The target was a RimI-like enzyme from Kribbella, annotated as a ribosomal protein S18 acetylase, and the sequence used may be one domain of it. The site spanned several helices and the neighbouring strands and loops, with a mix of charged, polar and hydrophobic side chains.

Target sequence: MQIRSYVDADLARLIDLTIDTFGPFFEDSFRPLVGETIFTRQHGDWRGDYHQEVAGLHDPAQHKYVAIAEENGVLLGYVAWNVEPARSKGTVALLAVSAAYRRSNAGTALCEHAFEAMRAAHAEYVEIGTGGDDFHAPARAFYESLGCVKLPLAVYFREL

The starting design, a 79-residue helical minibinder: MKEFLKDKLEALKNGEIKDDEQLLELVEEFIEVVRSEGRLSPSQKREFDELKNELDKRENGKLLSYLDFEMRFFRFSSI

The two are predicted to dock like this:
């Protein structure tokens, strides 16, 4: 497994992985939870949202970076992070690992790569967001295994 | 409304927004737009990042922290 910096040729594969990884949350978790009205207003075009979001993850002029884990030309996963030099703060924006390789150490290797880059940029801490719902339970367990401390939050919806 | 915020962000990047009051007004306008929509769309995530980058360049930690606090329920994305 090799970790390398993003290049523009990677974009299509990163979009596909992102949709395959996180799309089930919107359709199988959020939509049934909140109902059609709320789902349509909040995330009715979540696929289009990901096309736009992933295309904006790499922008070194804004301290936004992407690294890729691959092996024999196969995409294992990616990590997107950013740094705020004025506050010495790092943020992991997205982390996605291919379902076929989730039992590998790709997620850990990607996060440690991002943490080392943040340290080299003089970040003193990192913030990572994930969901508190059942779909995100593996992500919460993963970040806790890395020594992250959880601040739980809740968002409520009600149709009127 | 999207175009309106884009124009103000370009003015900020070009140095046309120079005083702290105008800068605070831009930050508060961004927060209000996101709150009225009820989510941080991908384009708004880019605007959020751009705004934070411009505040960071100016070493304006106060406005950075204010923005993070006011946006706390939107910026903790699971994705």

All structures and binding effects described here were computed, not measured. Each mutant carried swaps in the binder and was compared with the template, the best design up to that point. The first template was the starting design, which had no reliably predicted position on the target.

With D49H and F76Y in place, the target was predicted to be engaged worse than by the template. The swaps removed a negative charge from helix 3 and added a hydroxyl to a ring in helix 4. Neither design docked convincingly, so no contact could explain the difference.

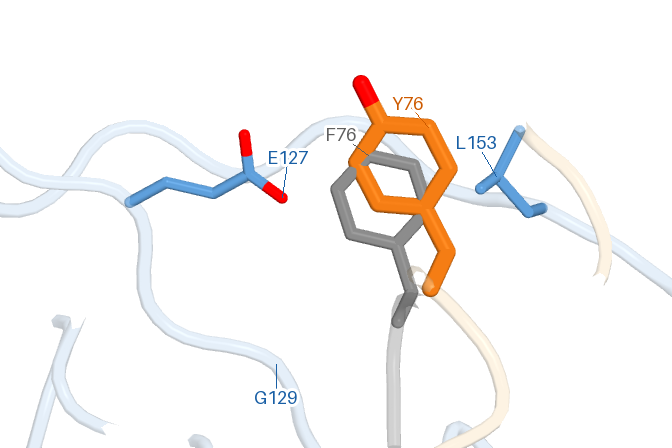
F76Y near the target's Glu127, Gly129 and Leu153, with the old side chain gray, the new one orange and target residues blue. Here and below, any dashes link polar atoms that lie close in one sampled model; the text follows the consensus of the predictions, so the two can differ.

F76Y paired with S77A was expected to weaken the complex. Both swaps lay in helix 4, where one added a hydroxyl and the other removed one. Placement remained uncertain, and Tyr76 had still not been tested alone.

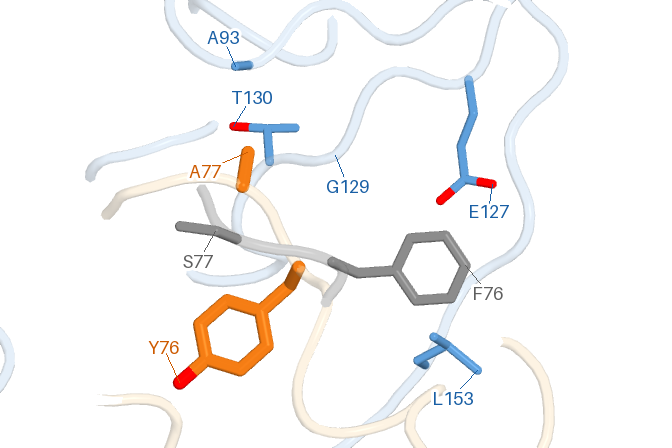
F76Y and S77A with the target's Ala93, Glu127, Gly129, Thr130 and Leu153.

R72Q and S78D rendered the binder less potent in the prediction. Together they made helix 4 more negative, but without a dependable model of the complex, the loss could not be tied to charge.

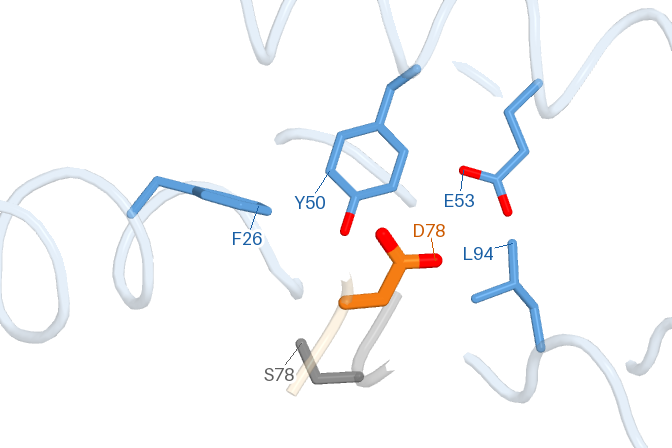
S78D with the target's Phe26, Tyr50, Glu53 and Leu94.

Applied to this binder, R46E, E50D and K52G were predicted to be detrimental. They reversed one charge in helix 3, shortened an acid and replaced a lysine with glycine, which tends to destabilize helices. No trustworthy contacts were available to interpret.

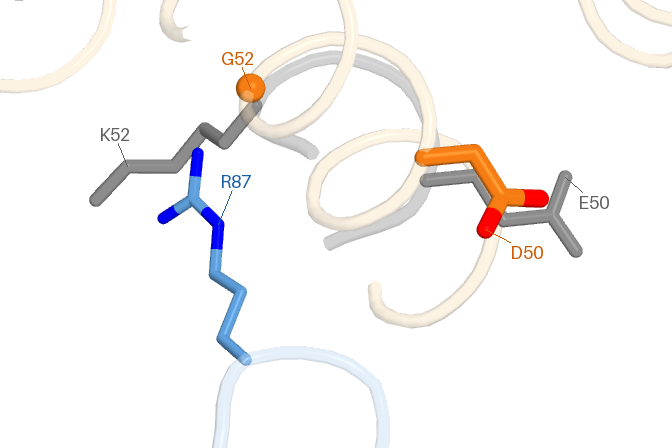
K52G and E50D with the target's Arg87.

For the P42W and D56W mutant, predicted affinity fell. Two large aromatic side chains on helix 3 did not give the binder a settled position, and the starting design remained the template.

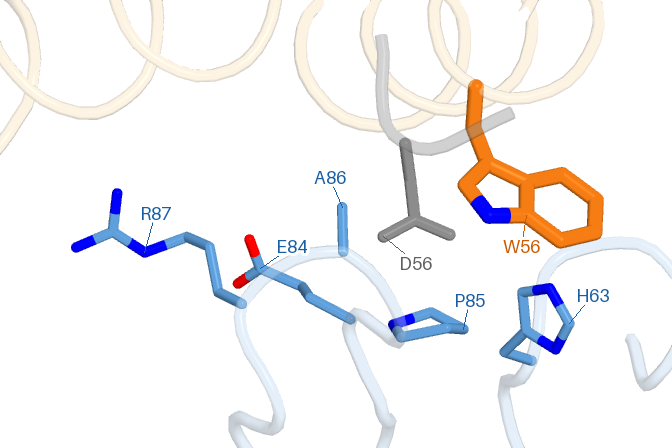
D56W with the target's His63, Glu84, Pro85, Ala86 and Arg87.

With N53F and I79M, modelled binding improved greatly, and a well-defined complex appeared. The binder's Phe53, in helix 3, rested against the target's loop residues Ala61 and Gln62. Met79, at the binder's C-terminus, lay against the target's Thr130 and made a backbone hydrogen bond to its His136. These hydrophobic side chains may have anchored two separate parts of the binder, though their contributions could not be separated. This mutant became the template.

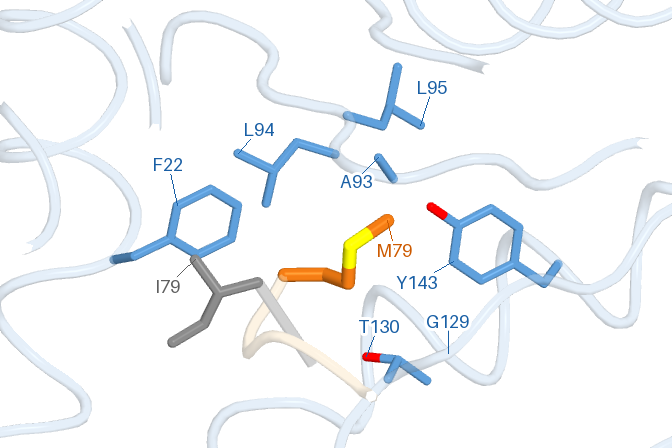
I79M with the target's Phe22, Leu94, Gly129, Thr130 and Tyr143.

Once V27T and S77M were added, computed engagement was worse than the template's. The binder's position 27, in helix 2, had no lasting target contact either way. Its Ser77 had hydrogen-bonded to the target's Glu53, whereas Met77 found no steady partner. Other contacts shifted too, including a lost one between the binder's Asp49 and the target's Lys64. Either swap could have been responsible.

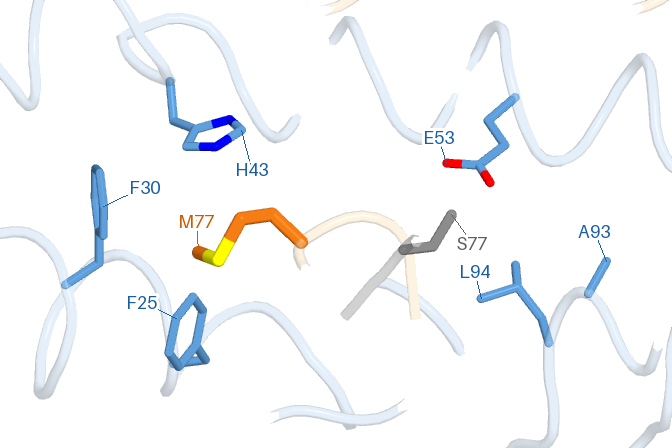
S77M with the target's Phe25, Phe30, His43, Glu53 and Leu94.

D68Y, S78A and M79V were expected to weaken the complex severely, and the binder lost its defined position. Its Asp68, in helix 4, had formed salt bridges with the target's Arg87 and Lys89, which neutral tyrosine could not replace. Valine also lacked the reach of Met79, while Ser78 had only brushed the target. Losing the salt bridges was a plausible cause, but it was not isolated.

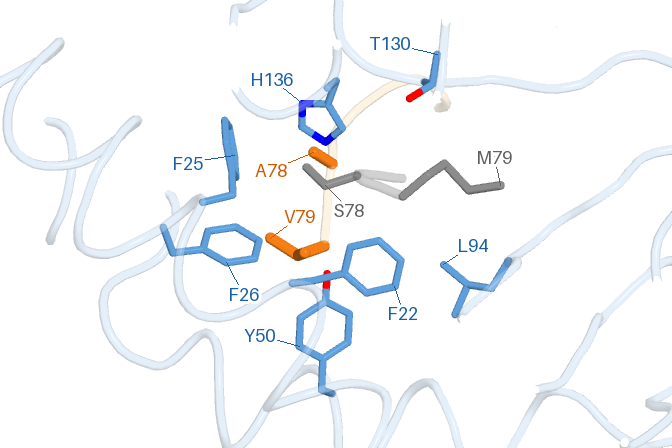
M79V and S78A with the target's Phe22, Tyr50, Leu94, Thr130 and His136.

F73P and S78G appeared to make the binder less potent in the model. Its Phe73 had covered the target's Leu153 and Val155, but proline only grazed Val155. The hydrogen bond from the binder's Ser77 to the target's Glu53 also disappeared. Proline and glycine both disfavor helices, so a loosened helix 4 may have compounded the loss of hydrophobic contact.

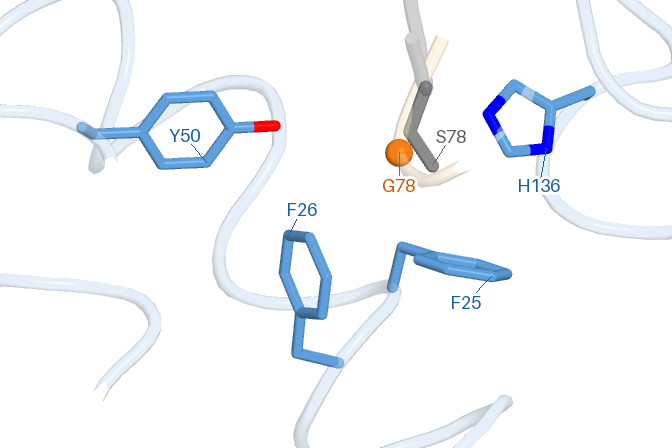
S78G with the target's Phe25, Phe26, Tyr50 and His136.

The combination of P42G, D56E and S78T was predicted to be highly detrimental. The binder's Pro42 had sat against the target's Asp49 and Gln52, and glycine offered only a backbone hydrogen bond to Asp49. The binder's Glu56 kept the aspartate's hydrogen bond to the backbone of the target's Ala86, and Thr78 made only glancing contact. The binder's Ser77 again lost its bond to the target's Glu53. These modest changes did not fully explain so large a drop.

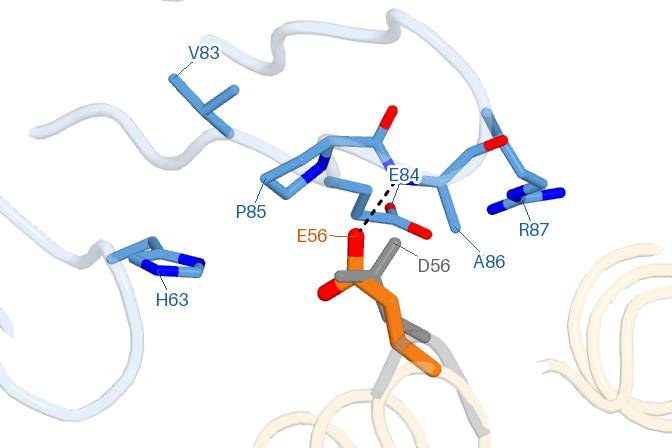
D56E with the target's His63, Glu84, Pro85, Ala86 and Arg87.

For the mutant with F48M, G61V and S77M, predicted affinity rose. The binder's Gly61, in helix 4, had scarcely reached the target's Arg87, whereas valine nestled against both Ala86 and Arg87. The binder's Met77 gave up the serine's hydrogen bond to the target's Glu53 and leaned on its His43, while position 48 stayed out of steady contact. Since S77M had also appeared in a losing mutant, the new packing by Val61 was an attractive but unproven explanation. All three swaps were carried into the new template.

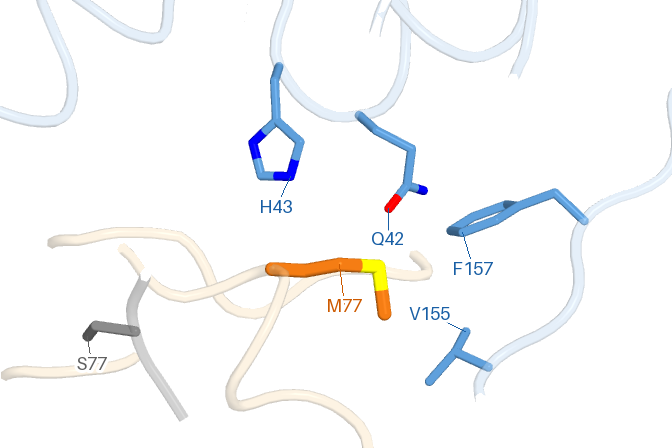
S77M with the target's Gln42, His43, Val155 and Phe157.

After K52I, F53Y and F73Y, modelled binding deteriorated sharply. The binder's Ile52 still touched the target's Glu84 but could not keep the lysine's salt bridge. Tyr53 gained a hydrogen bond to the backbone of the target's Ala61 and a contact with its His63, while Tyr73 held the target's Val155 but lost Leu153. The binder's Ser65 also stopped bonding to the target's Arg87. The losses apparently outweighed the added contacts.

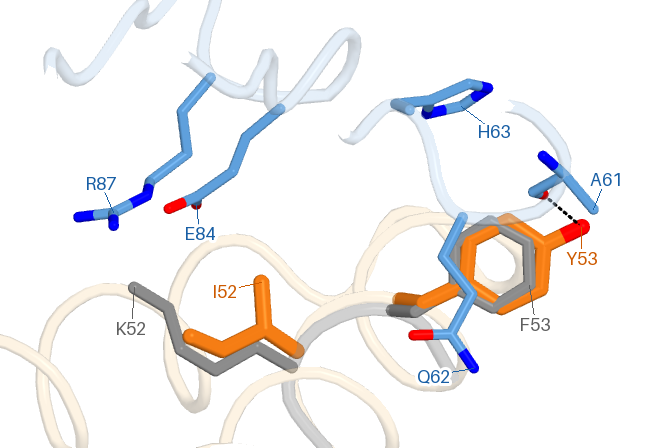
F53Y and K52I with the target's Ala61, Gln62, His63, Glu84 and Arg87.

With K45R and R46K in helix 3, the target was predicted to be engaged about as well as by the template. The binder's Arg45 formed a salt bridge with the target's Glu53, which lysine had hardly reached. Its Lys46, however, lost the arginine's hydrogen bond to the backbone of the target's Gln52. Gain and loss may have cancelled, and the template was kept.

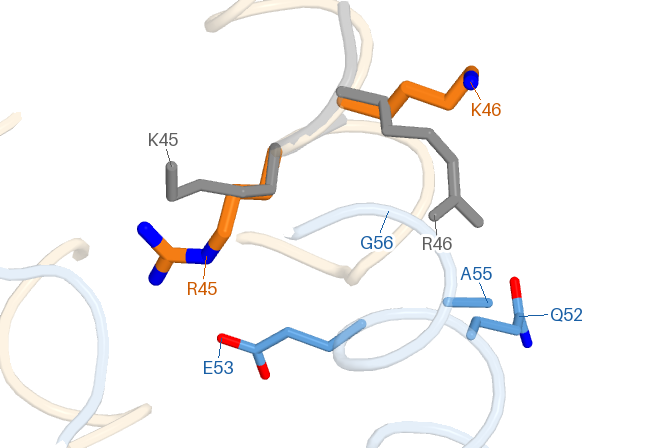
K45R and R46K with the target's Gln52, Glu53, Ala55 and Gly56.

L67I and F76M were expected to leave the complex essentially unchanged. The binder's position 67 had no persistent target contact with either residue. Its Phe76 had lain against the target's Phe25, and Met76 moved to the adjacent Phe26, suggesting that this aromatic patch accepted more than one hydrophobic shape. Neither swap was carried forward.

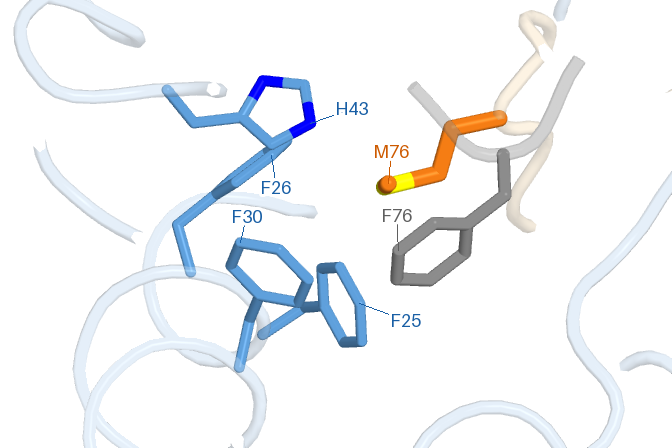
F76M with the target's Phe25, Phe26, Phe30 and His43.

L23Q and S65N left the binder far less potent by prediction, with no reliable docking. Its Ser65 had hydrogen-bonded to the target's Arg87, and the larger asparagine may not have fitted that geometry. The binder's Leu23, in helix 2, had been outside the interface, so a polar glutamine there might instead have disturbed the binder's own fold.

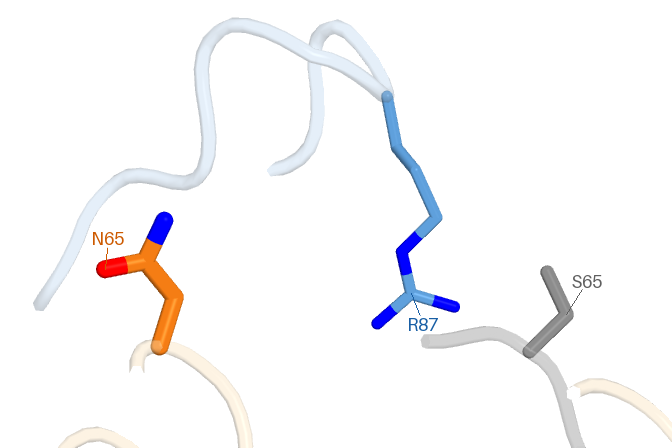
S65N with the target's Arg87.

Applied together, V61Q, S65G and D68E were predicted to be very harmful to binding. The binder's Gln61 traded the valine's packing for a hydrogen bond to the backbone of the target's Ala86, and Gly65 lost the serine's bond to the target's Arg87. The binder's Glu68 kept the salt bridges to the target's Arg87 and Lys89, but lay near its like-charged Glu127 instead of Glu84. Preserving the charge pairs was not enough, perhaps because the close fit around Arg87 had gone.

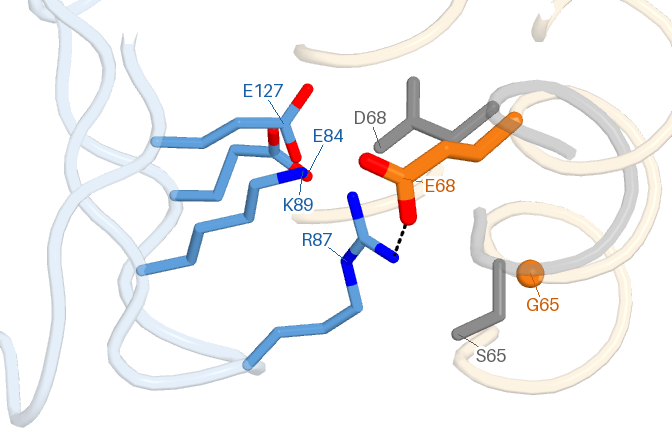
D68E and S65G with the target's Glu84, Arg87, Lys89 and Glu127.

For the L64Q, R72K and R75W mutant, computed affinity fell steeply, and its placement became uncertain. The binder's Leu64 had lain along the target's Arg87, while its Arg72 and Arg75 had only skimmed the target's Leu153 and Glu127, respectively. A lost nonpolar contact or crowding by tryptophan could have been the cause.

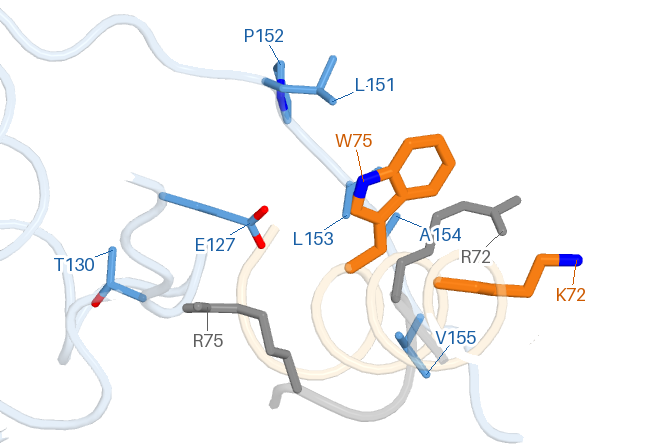
R75W and R72K with the target's Glu127, Thr130, Leu153 and Val155.

With K52H, D56P and F73W, predicted binding deteriorated badly, and no dependable complex remained. Mostly neutral histidine was a poor substitute for the lysine paired with the target's Glu84. Proline removed the aspartate that bonded to the backbone of the target's Ala86 and probably distorted helix 3. Tryptophan may have been too bulky for the spot beside the target's Leu153 and Val155.

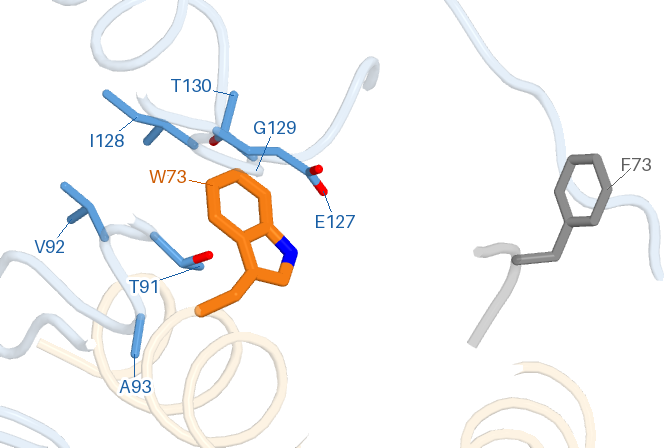
F73W with the target's Thr91, Ala93, Glu127, Gly129 and Thr130.

The best design overall carried F48M, N53F, G61V, S77M and I79M. It had a confidently modelled interface and was predicted to bind far better than the starting design.

Final sequence: MKEFLKDKLEALKNGEIKDDEQLLELVEEFIEVVRSEGRLSPSQKREMDELKFELDKRENVKLLSYLDFEMRFFRFMSM

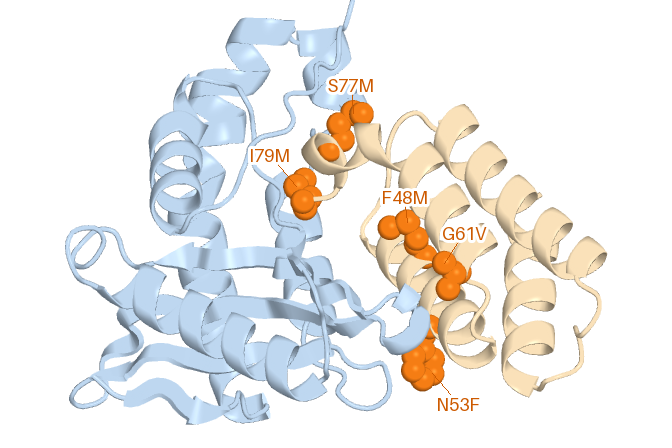
The whole final complex, with the target pale blue, the binder pale orange and side chains that differ from the start as orange spheres.

The predictions favored an interface built on helices 3 and 4, although swaps always came in groups, so each position's preference was an inference. Around the target's Glu84 to Lys89, they favored a positive Lys52 facing Glu84, Asp56 bonding to the Ala86 backbone, nonpolar Val61 and Leu64 against Arg87, a small hydrogen-bonding Ser65, and a negative Asp68 bridging Arg87 and Lys89.

Elsewhere they favored hydrophobic side chains: Phe53 on the target's Ala61 and Gln62, Phe73 on its Leu153 and Val155, phenylalanine or methionine at binder position 76 by the target's Phe25 and Phe26, and Met77 on its His43. The binder's Met79 arrived with the large gain but made no steady contact in the final model. The binder's Arg39 and Asp49 added salt bridges to the target's Asp49 and Lys64, respectively, and its Pro42 and Arg46 met the target's Gln52.

The predictions disfavored mutants that removed the charge at binder positions 52 or 68, put polar residues at 61 or 64, replaced Asp56, Ser65, Phe73 or Ser78, or introduced proline or glycine into helices 3 and 4.